# A helical minibinder against a DUF2147 protein

The target was a DUF2147 domain-containing protein from a Betaproteobacteria bacterium. Its binding site combined strands and loops, with a hydrophobic stretch of isoleucines and leucines alongside polar and charged side chains.

Target sequence: MSTCPTRFSTDFVRATLHLFVLVLAGCGPAWGQAPTPAGLWQTVSDKTGQPAGLVRVVEVDGEYLGTVVAVFSPPRPDANPLCTLCEGDLKDKPVVGMTILRGVRRSGDGYSTGRILDPDEGQFYKCRIALLDDGRKLEVRGYIGIPLLGRSQTWVRKE

Starting binder sequence: SLKMEVKSLFEQFYALKENAENLKEFMQGAEIIFEKLEKVLEEAKTQEDKELVKEVMEPLRKLYKKKYEVMKKREEENQ

Backbone model:
């Protein structure tokens, strides 16, 4: 009784409709849309030029948020170092899983000033970002006060 | 200019923080940098320049304290 043909026919039709709708929703963004900061980014060390980790940037309600998903070659053999120098709610929290980039929104042809945390220092910086190389690279400048008082990194898109 | 002098001291502080080999070197180098920043603040002629110098000094003092505690703990563990 619980295996009647009606269930099979109904489930097949509903599954087909949901799959078709999902495919259309997945194709909603137009082809050739300008690249955005959203994606997976490999960070580099300013000091060594070597890969330092991975940051996933997502857009939530018009804000770009960057979360650490991997830390490469830490100074200690700890795959997920703690932010021991962070303050407040971030103190001693794992760096992998931490949102370090926030407050960035579209603004004209670029992006608004946000904030970025350096988890090695536990220090927030004002942050400007720019897409380079047709969206394959992300310039990330962290600064104090005015942009002149800062440092830049170029992140490479992995996704 | 004042902004360029502050920029130079800012960069010297980060170089010291990254490259100091021991606590004594770090403390001595940082003292010189902060003394120069205090002089720049004292000589600033506009409120905007004074506010810039203060806005820079506060985070650098925090970074100094954090790095000092890290280096101090490392010294104690090596004894």
């Amino acid at each position: 009784m619980s295996t009647c043909p009606t269930r099979f026919s109904t489930d097949f039709v509903r599954a087909t409709l949901h799959l078709f709708v999902l495919v259309l929703a997945g194709c909603g963004p137009a082809w050739g849309q300008a690249p955005t900061p959203a994606g997976l980014w490999q960070t580099v060390s300013d000091k060594t030029g070597q890969p330092a980790g991975l940051v996933r940037v997502v857009e939530v309600d018009g804000e770009y948020l960057g979360t650490v998903v991997a830390v490469f070659s830490p100074p200690r053999p700890d795959a997920n170092p703690l932010c021991t120098l962070c303050e407040g709610d971030l103190k001693d929290k794992p760096v992998v899983g931490m949102t370090i980039l926030r407050g960035v929104r579209r603004s004209g042809d670029g992006y608004s000033t946000g904030r970025i945390l350096d988890p090695d220092e536990g220090q927030f910086y004002k942050c400007r970002i720019a897409l380079l190389d047709d969206g394959r690279k992300l310039e990330v400048r962290g600064y104090i006060g005015i942009p002149l008082l800062g440092r830049s990194q170029t992140w490479v898109r992995k996704e | 200019s004042l902004k360029m002098e502050v920029k130079s001291l800012f960069e010297q502080f980060y170089a010291l923080k990254e490259n100091a080999e021991n606590l004594k070197e770090f403390m001595q180098g940082a003292e010189i940098i902060f003394e120069k920043l205090e002089k720049v603040l004292e000589e600033a002629k506009t409120q905007e320049d004074k506010e810039l110098v203060k806005e820079v000094m506060e985070p650098l003092r925090k970074l100094y304290k954090k790095k000092y505690e890290v280096m101090k703990k490392r010294e104690e563990e090596n004894q």

Every structure and outcome here came from a computer model's reading of the interface, and none from an experiment.

The 79-residue binder met the target with its first and third helices. In the first, Lys3, Val6, Lys7 and Phe10 lay against the hydrophobic loop running from target Ile144 to Leu149, while Lys17 paired with target Glu121. The third stretched from that loop to target Leu85 and Glu87. Each trial made one swap in the template, meaning the best design up to that point, and was judged against it.

## Trial 1: Methionine in place of Pro59

Methionine in place of the binder's Pro59 was predicted to bind far worse. The proline, in the third helix, had rested against target Ile144, whereas the variant could not be placed with confidence. Methionine is also hydrophobic, so its length was the likelier problem. The template kept proline.

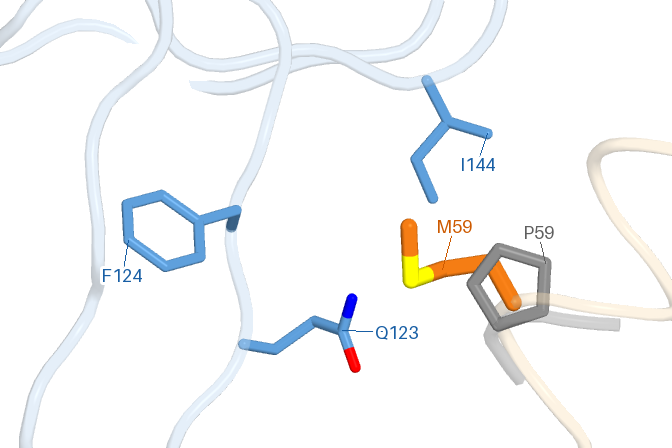
Methionine in place of Pro59 near target Gln123, Phe124 and Ile144, with the old side chain gray, the new one orange and target residues blue. Each close-up shows one of several predicted models, with close polar atoms joined by dashes; the text follows the consensus of the predictions, so the two can differ.

## Trial 2: Phenylalanine in place of Tyr14

With phenylalanine in place of Tyr14, in the first helix, the binder was predicted to bind better and became the template. Tyrosine had hydrogen-bonded to target Tyr125 and leaned on both Tyr125 and Arg151. Phenylalanine only grazed those two and Glu121. The thinner contacts did not explain the gain, though the hydroxyl may have cost more to strip of water than its bond repaid.

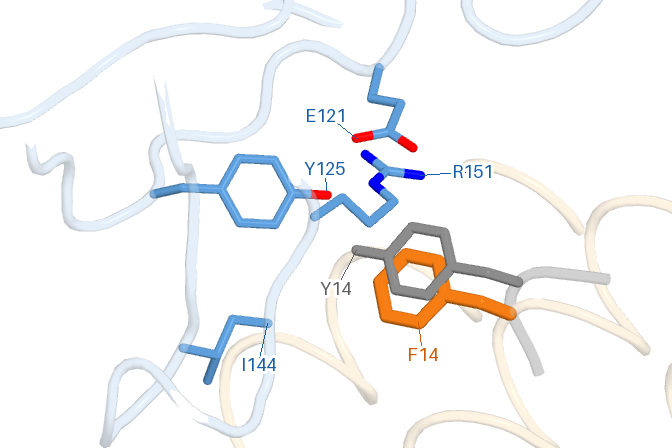
Phenylalanine in place of Tyr14, with target Glu121, Tyr125, Ile144 and Arg151.

## Trial 3: Methionine in place of Val56

Methionine in place of Val56 was inferior by the score and was dropped. This third-helix valine had just brushed target Ile144 and Leu149, and methionine made firmer contact with Leu149. That added contact brought no benefit, perhaps because a larger side chain crowded the fit between helix and loop.

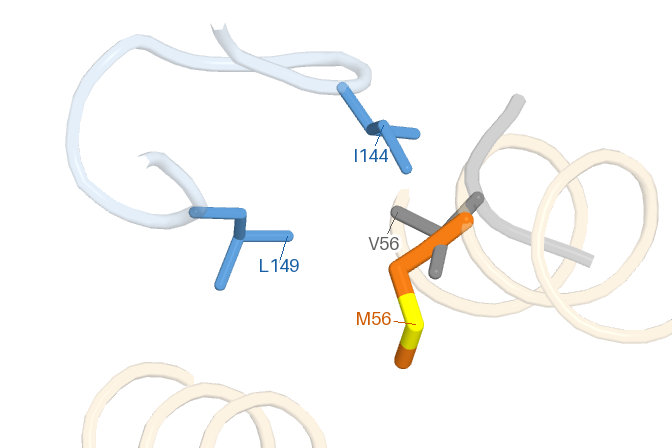
Methionine in place of Val56, beside target Ile144 and Leu149.

## Trial 4: Valine in place of Pro59

Valine in place of Pro59 was predicted to stabilize the complex and was carried forward. It kept proline's contact with target Ile144 and added one with Gln123. Elsewhere, binder Leu52 reached target Leu149, while binder Glu55 lost touch with Gly145. Valine probably supplied a compact hydrophobic group, as methionine had not, while restoring the backbone NH that proline lacks within a helix.

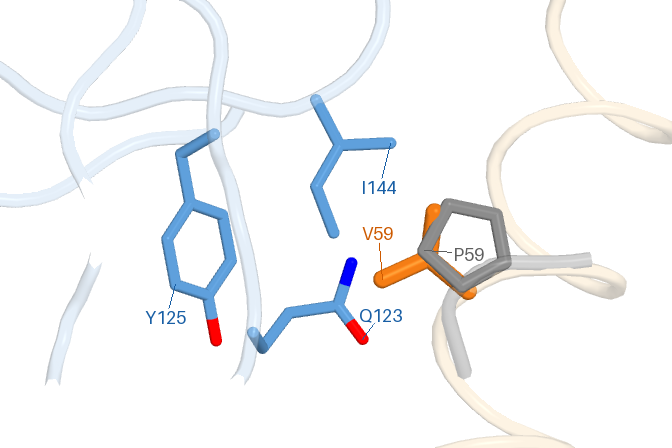
Valine in place of Pro59, among target Gln123, Tyr125 and Ile144.

## Trial 5: Arginine in place of Lys62

Although it preserved the charge, arginine in place of Lys62 was predicted to destabilize the complex greatly. The third-helix lysine had only skimmed target Gln123. Arginine hydrogen-bonded to it, and binder Glu18 gained a salt bridge with target Lys47. These new interactions left the loss unexplained, and lysine stayed.

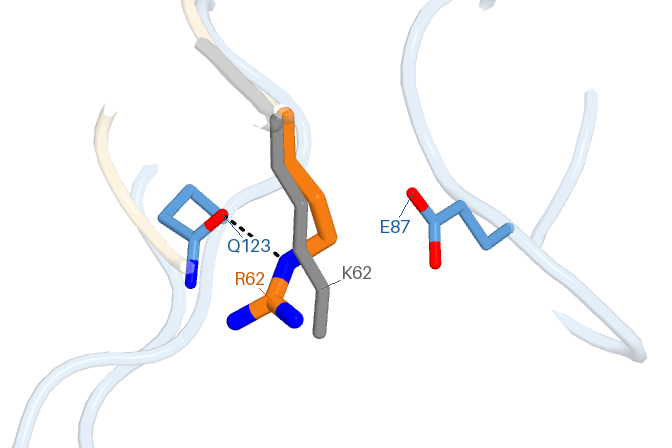
Arginine in place of Lys62, with target Glu87 and Gln123.

## Trial 6: Proline in place of Lys3

The variant with proline in place of Lys3 was far inferior by the score. Near the start of the first helix, lysine had lain against target Ile146, presumably through its hydrocarbon stem. Proline made only glancing contact with Ile146, Leu148 and Leu149. Its short ring may have covered the loop poorly or altered the helix's first turn. The swap was discarded.

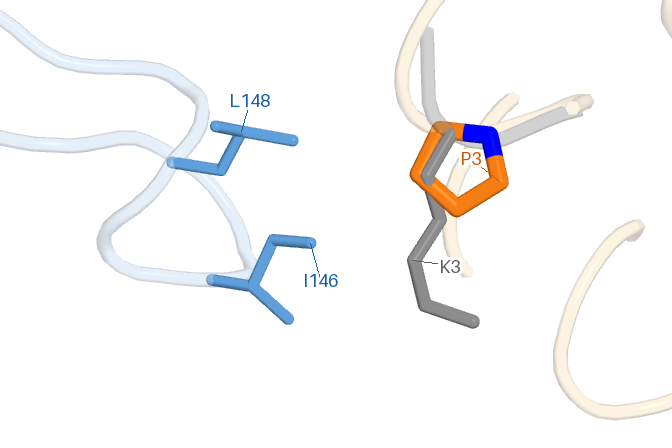
Proline in place of Lys3, near target Ile146 and Leu148.

## Trial 7: Tyrosine in place of Glu55

Tyrosine in place of Glu55 was predicted to weaken binding severely and was not kept. From the third helix, glutamate had formed a salt bridge with target Lys126 and touched Ile144. No reliable binding mode emerged for the variant. A bulky neutral ring could not reproduce the charge pair, which plausibly accounted for the loss.

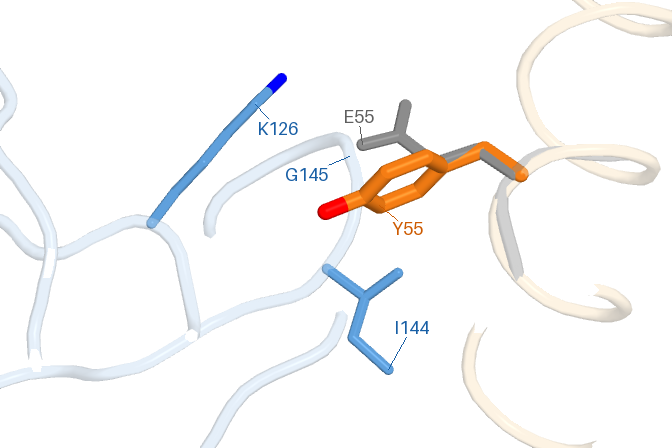
Tyrosine in place of Glu55, laid onto the template's pose beside target Lys126, Ile144 and Gly145.

## Trial 8: Tyrosine in place of Glu18

Predicted binding was about the same with tyrosine in place of Glu18. This first-helix glutamate had made a salt bridge with target Arg151, and tyrosine formed a hydrogen bond to the same residue. One polar interaction apparently stood in for the other. With nothing gained, the template retained glutamate.

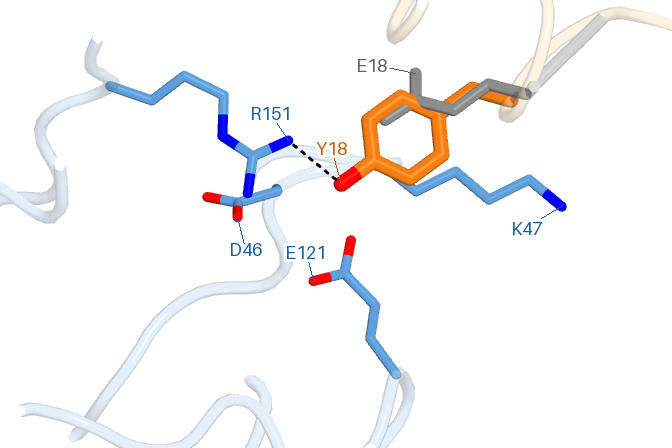
Tyrosine in place of Glu18, with target Asp46, Lys47, Glu121 and Arg151.

## Trial 9: Leucine in place of Val56

Leucine in place of Val56 was predicted to bind much worse. Valine's light contacts with target Ile144 and Leu149 gave way to an uncertain placement of the whole binder. Together with the methionine result, this suggested little room for a larger side chain, with leucine's branched tip perhaps the harder to accommodate. Valine remained.

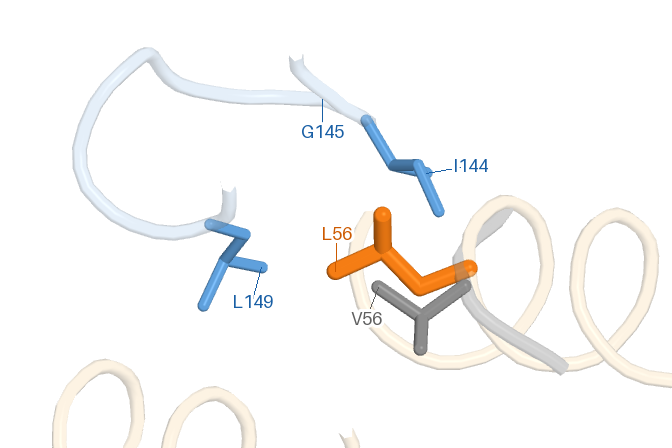
Leucine in place of Val56, superimposed on the template's pose near target Ile144, Gly145 and Leu149.

## Trial 10: Serine in place of Glu55

A large predicted destabilization followed from serine in place of Glu55, and the swap was set aside. Serine had neither the charge to pair with target Lys126 nor glutamate's reach toward Ile144, and the model found no convincing arrangement. Since a small residue fared as poorly as tyrosine, bulk alone seemed an insufficient explanation.

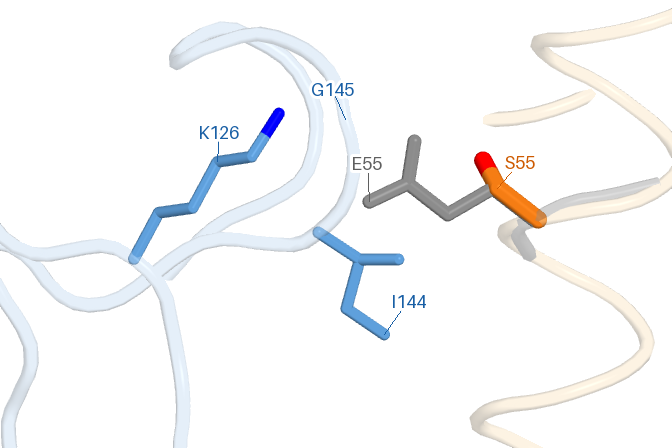
Serine in place of Glu55, laid onto the template's pose with target Lys126, Ile144 and Gly145.

## Trial 11: Glutamine in place of Phe14

By the score, glutamine in place of Phe14 was greatly inferior. The ring had sat lightly against target Glu121, Tyr125 and Arg151, and without it the binder's position became doubtful. A flexible polar amide was evidently a poor substitute, even among polar neighbours. Phenylalanine was retained.

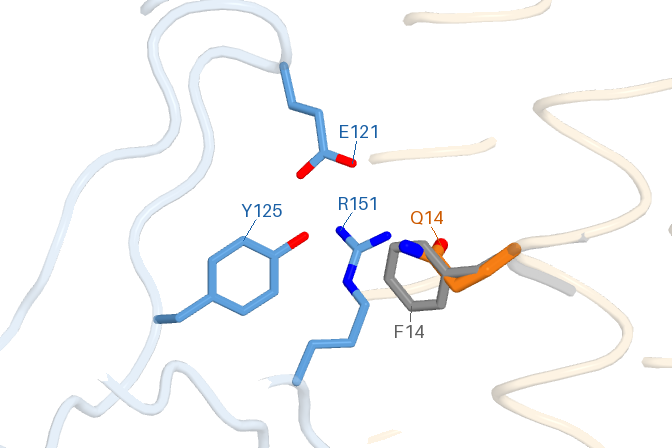
Glutamine in place of Phe14, with target Glu121, Tyr125 and Arg151.

## Trial 12: Methionine in place of Phe14

Methionine in place of Phe14 was predicted to bind far worse and was not adopted. It still brushed target Glu121 and Tyr125 but no longer Arg151. Binder Phe10 lost its contacts with target Leu149 and Gly150, although binder Glu18 gained a salt bridge with target Lys47. Hydrophobicity alone thus seemed inadequate. A rigid aromatic ring, common to tyrosine and phenylalanine, may have helped seat Phe10 one turn away.

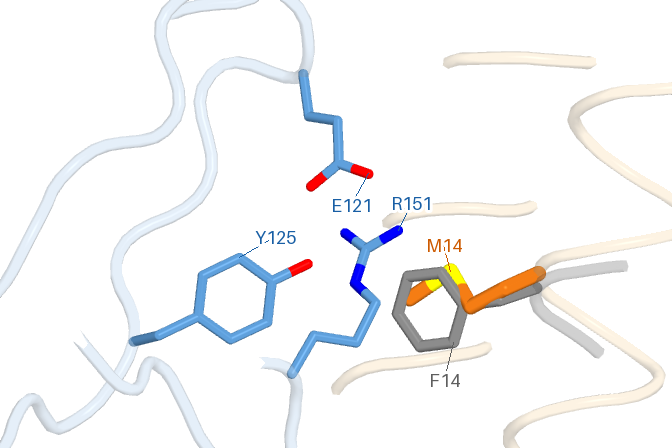
Methionine in place of Phe14, beside target Glu121, Tyr125 and Arg151.

## Trial 13: Lysine in place of Glu55

Reversing the charge, with lysine in place of Glu55, was predicted to destabilize the complex severely. A positive group would have faced target Lys126 where the salt bridge had been, and no trustworthy pose resulted. All the replacements tried here had removed the negative charge, pointing to it as the likely requirement. Glutamate stayed.

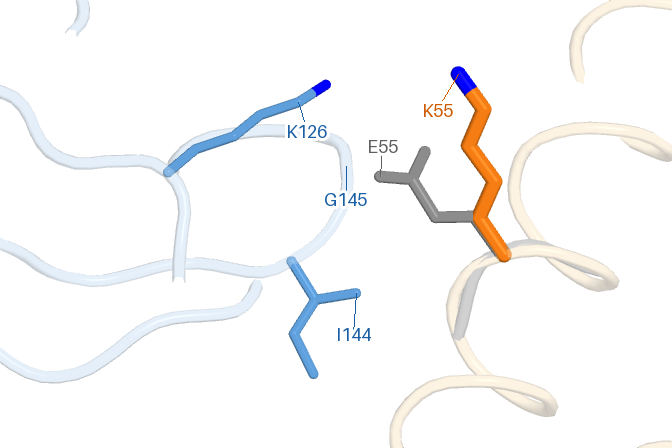
Lysine in place of Glu55, superimposed on the template's pose near target Lys126, Ile144 and Gly145.

## Trial 14: Leucine in place of Met57

Leucine in place of Met57 was superior by the score and entered the template. Neither residue at this third-helix position made lasting contact with the target, so the interface offered no direct explanation. Leucine may have improved packing within the binder and so steadied the helix.

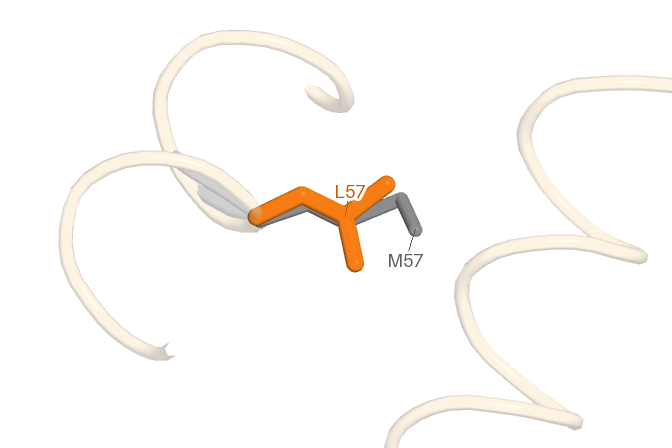
Leucine in place of Met57, with no target residue near enough to be drawn.

## Trial 15: Threonine in place of Lys66

The binder was predicted to bind much worse with threonine in place of Lys66. This third-helix lysine had hydrogen-bonded to the backbone of target Leu85, Glu121 and Gly122, lain against Leu85 and Glu87, and formed a salt bridge with Glu87. The variant had no well-defined pose. Short and uncharged, threonine presumably could not sustain that network, and lysine was kept.

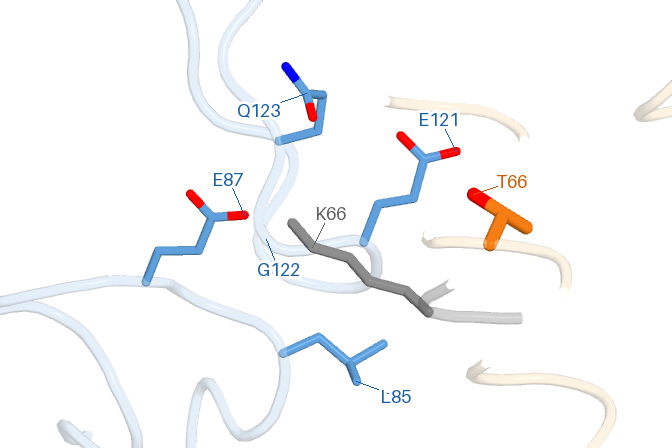
Threonine in place of Lys66, laid onto the template's pose among target Leu85, Glu87, Glu121, Gly122 and Gln123.

## Trial 16: Isoleucine in place of Lys3

Isoleucine in place of Lys3 left the score essentially unchanged. It rested against target Ile146 as lysine had, while binder Glu18 lost a contact with target Lys47. Read alongside the proline result, this suggested that nonpolar contact with Ile146 mattered more than charge. The template kept lysine.

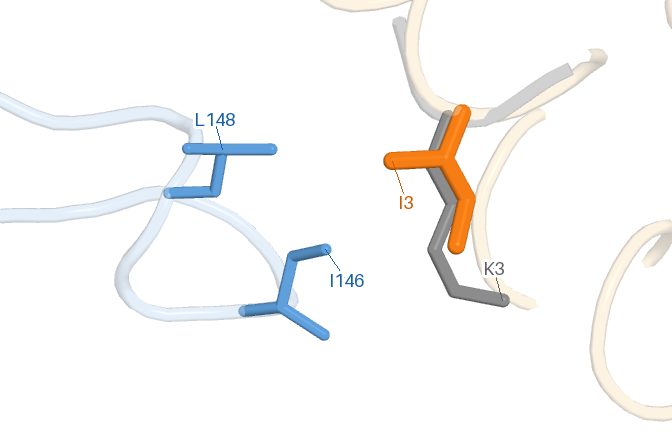
Isoleucine in place of Lys3, near target Ile146 and Leu148.

## The resulting design

The best design came from trial 14 and carried phenylalanine in place of Tyr14, leucine in place of Met57 and valine in place of Pro59. It was predicted to bind far better than the starting design, with a confidently modelled interface.

Final binder sequence: SLKMEVKSLFEQFFALKENAENLKEFMQGAEIIFEKLEKVLEEAKTQEDKELVKEVLEVLRKLYKKKYEVMKKREEENQ

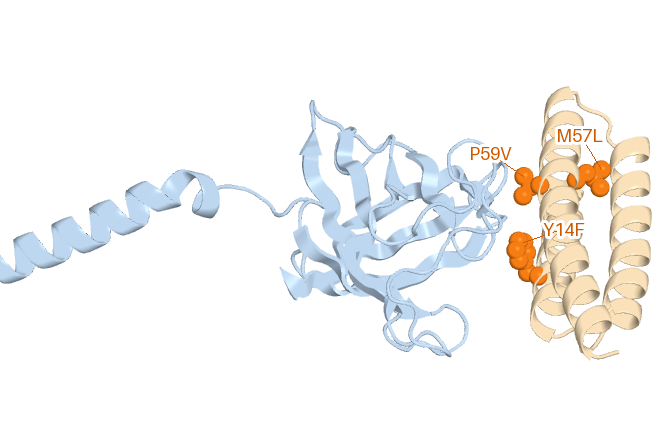
The final complex, with the target pale blue, the binder pale orange and the side chains that differ from the start as orange spheres.

## What the target asked of a binder

The predictions favored nonpolar cover for the target's Ile144 to Leu149 loop. Binder Val6, Lys7, Phe10 and Leu52 supplied much of it, though none was varied, and position 3 accepted lysine or isoleucine. Compact valines suited binder positions 56 and 59. An aromatic ring, preferably phenylalanine, suited position 14, and leucine was preferred at 57, away from the target.

Two charged binder residues appeared to anchor the interface: Glu55, facing target Lys126, and Lys66, reaching target Glu87 and nearby backbone groups. Binder Lys17, Leu63 and Val70 added untested contacts with target Glu121, Gln123 and Leu85, while position 18 tolerated glutamate or tyrosine.

The predictions disfavored removing either anchor, putting longer side chains at 56 or 59, losing the ring at 14, and placing proline at 3 or arginine at 62. An added contact or hydrogen bond was not, by itself, a sign of better predicted binding.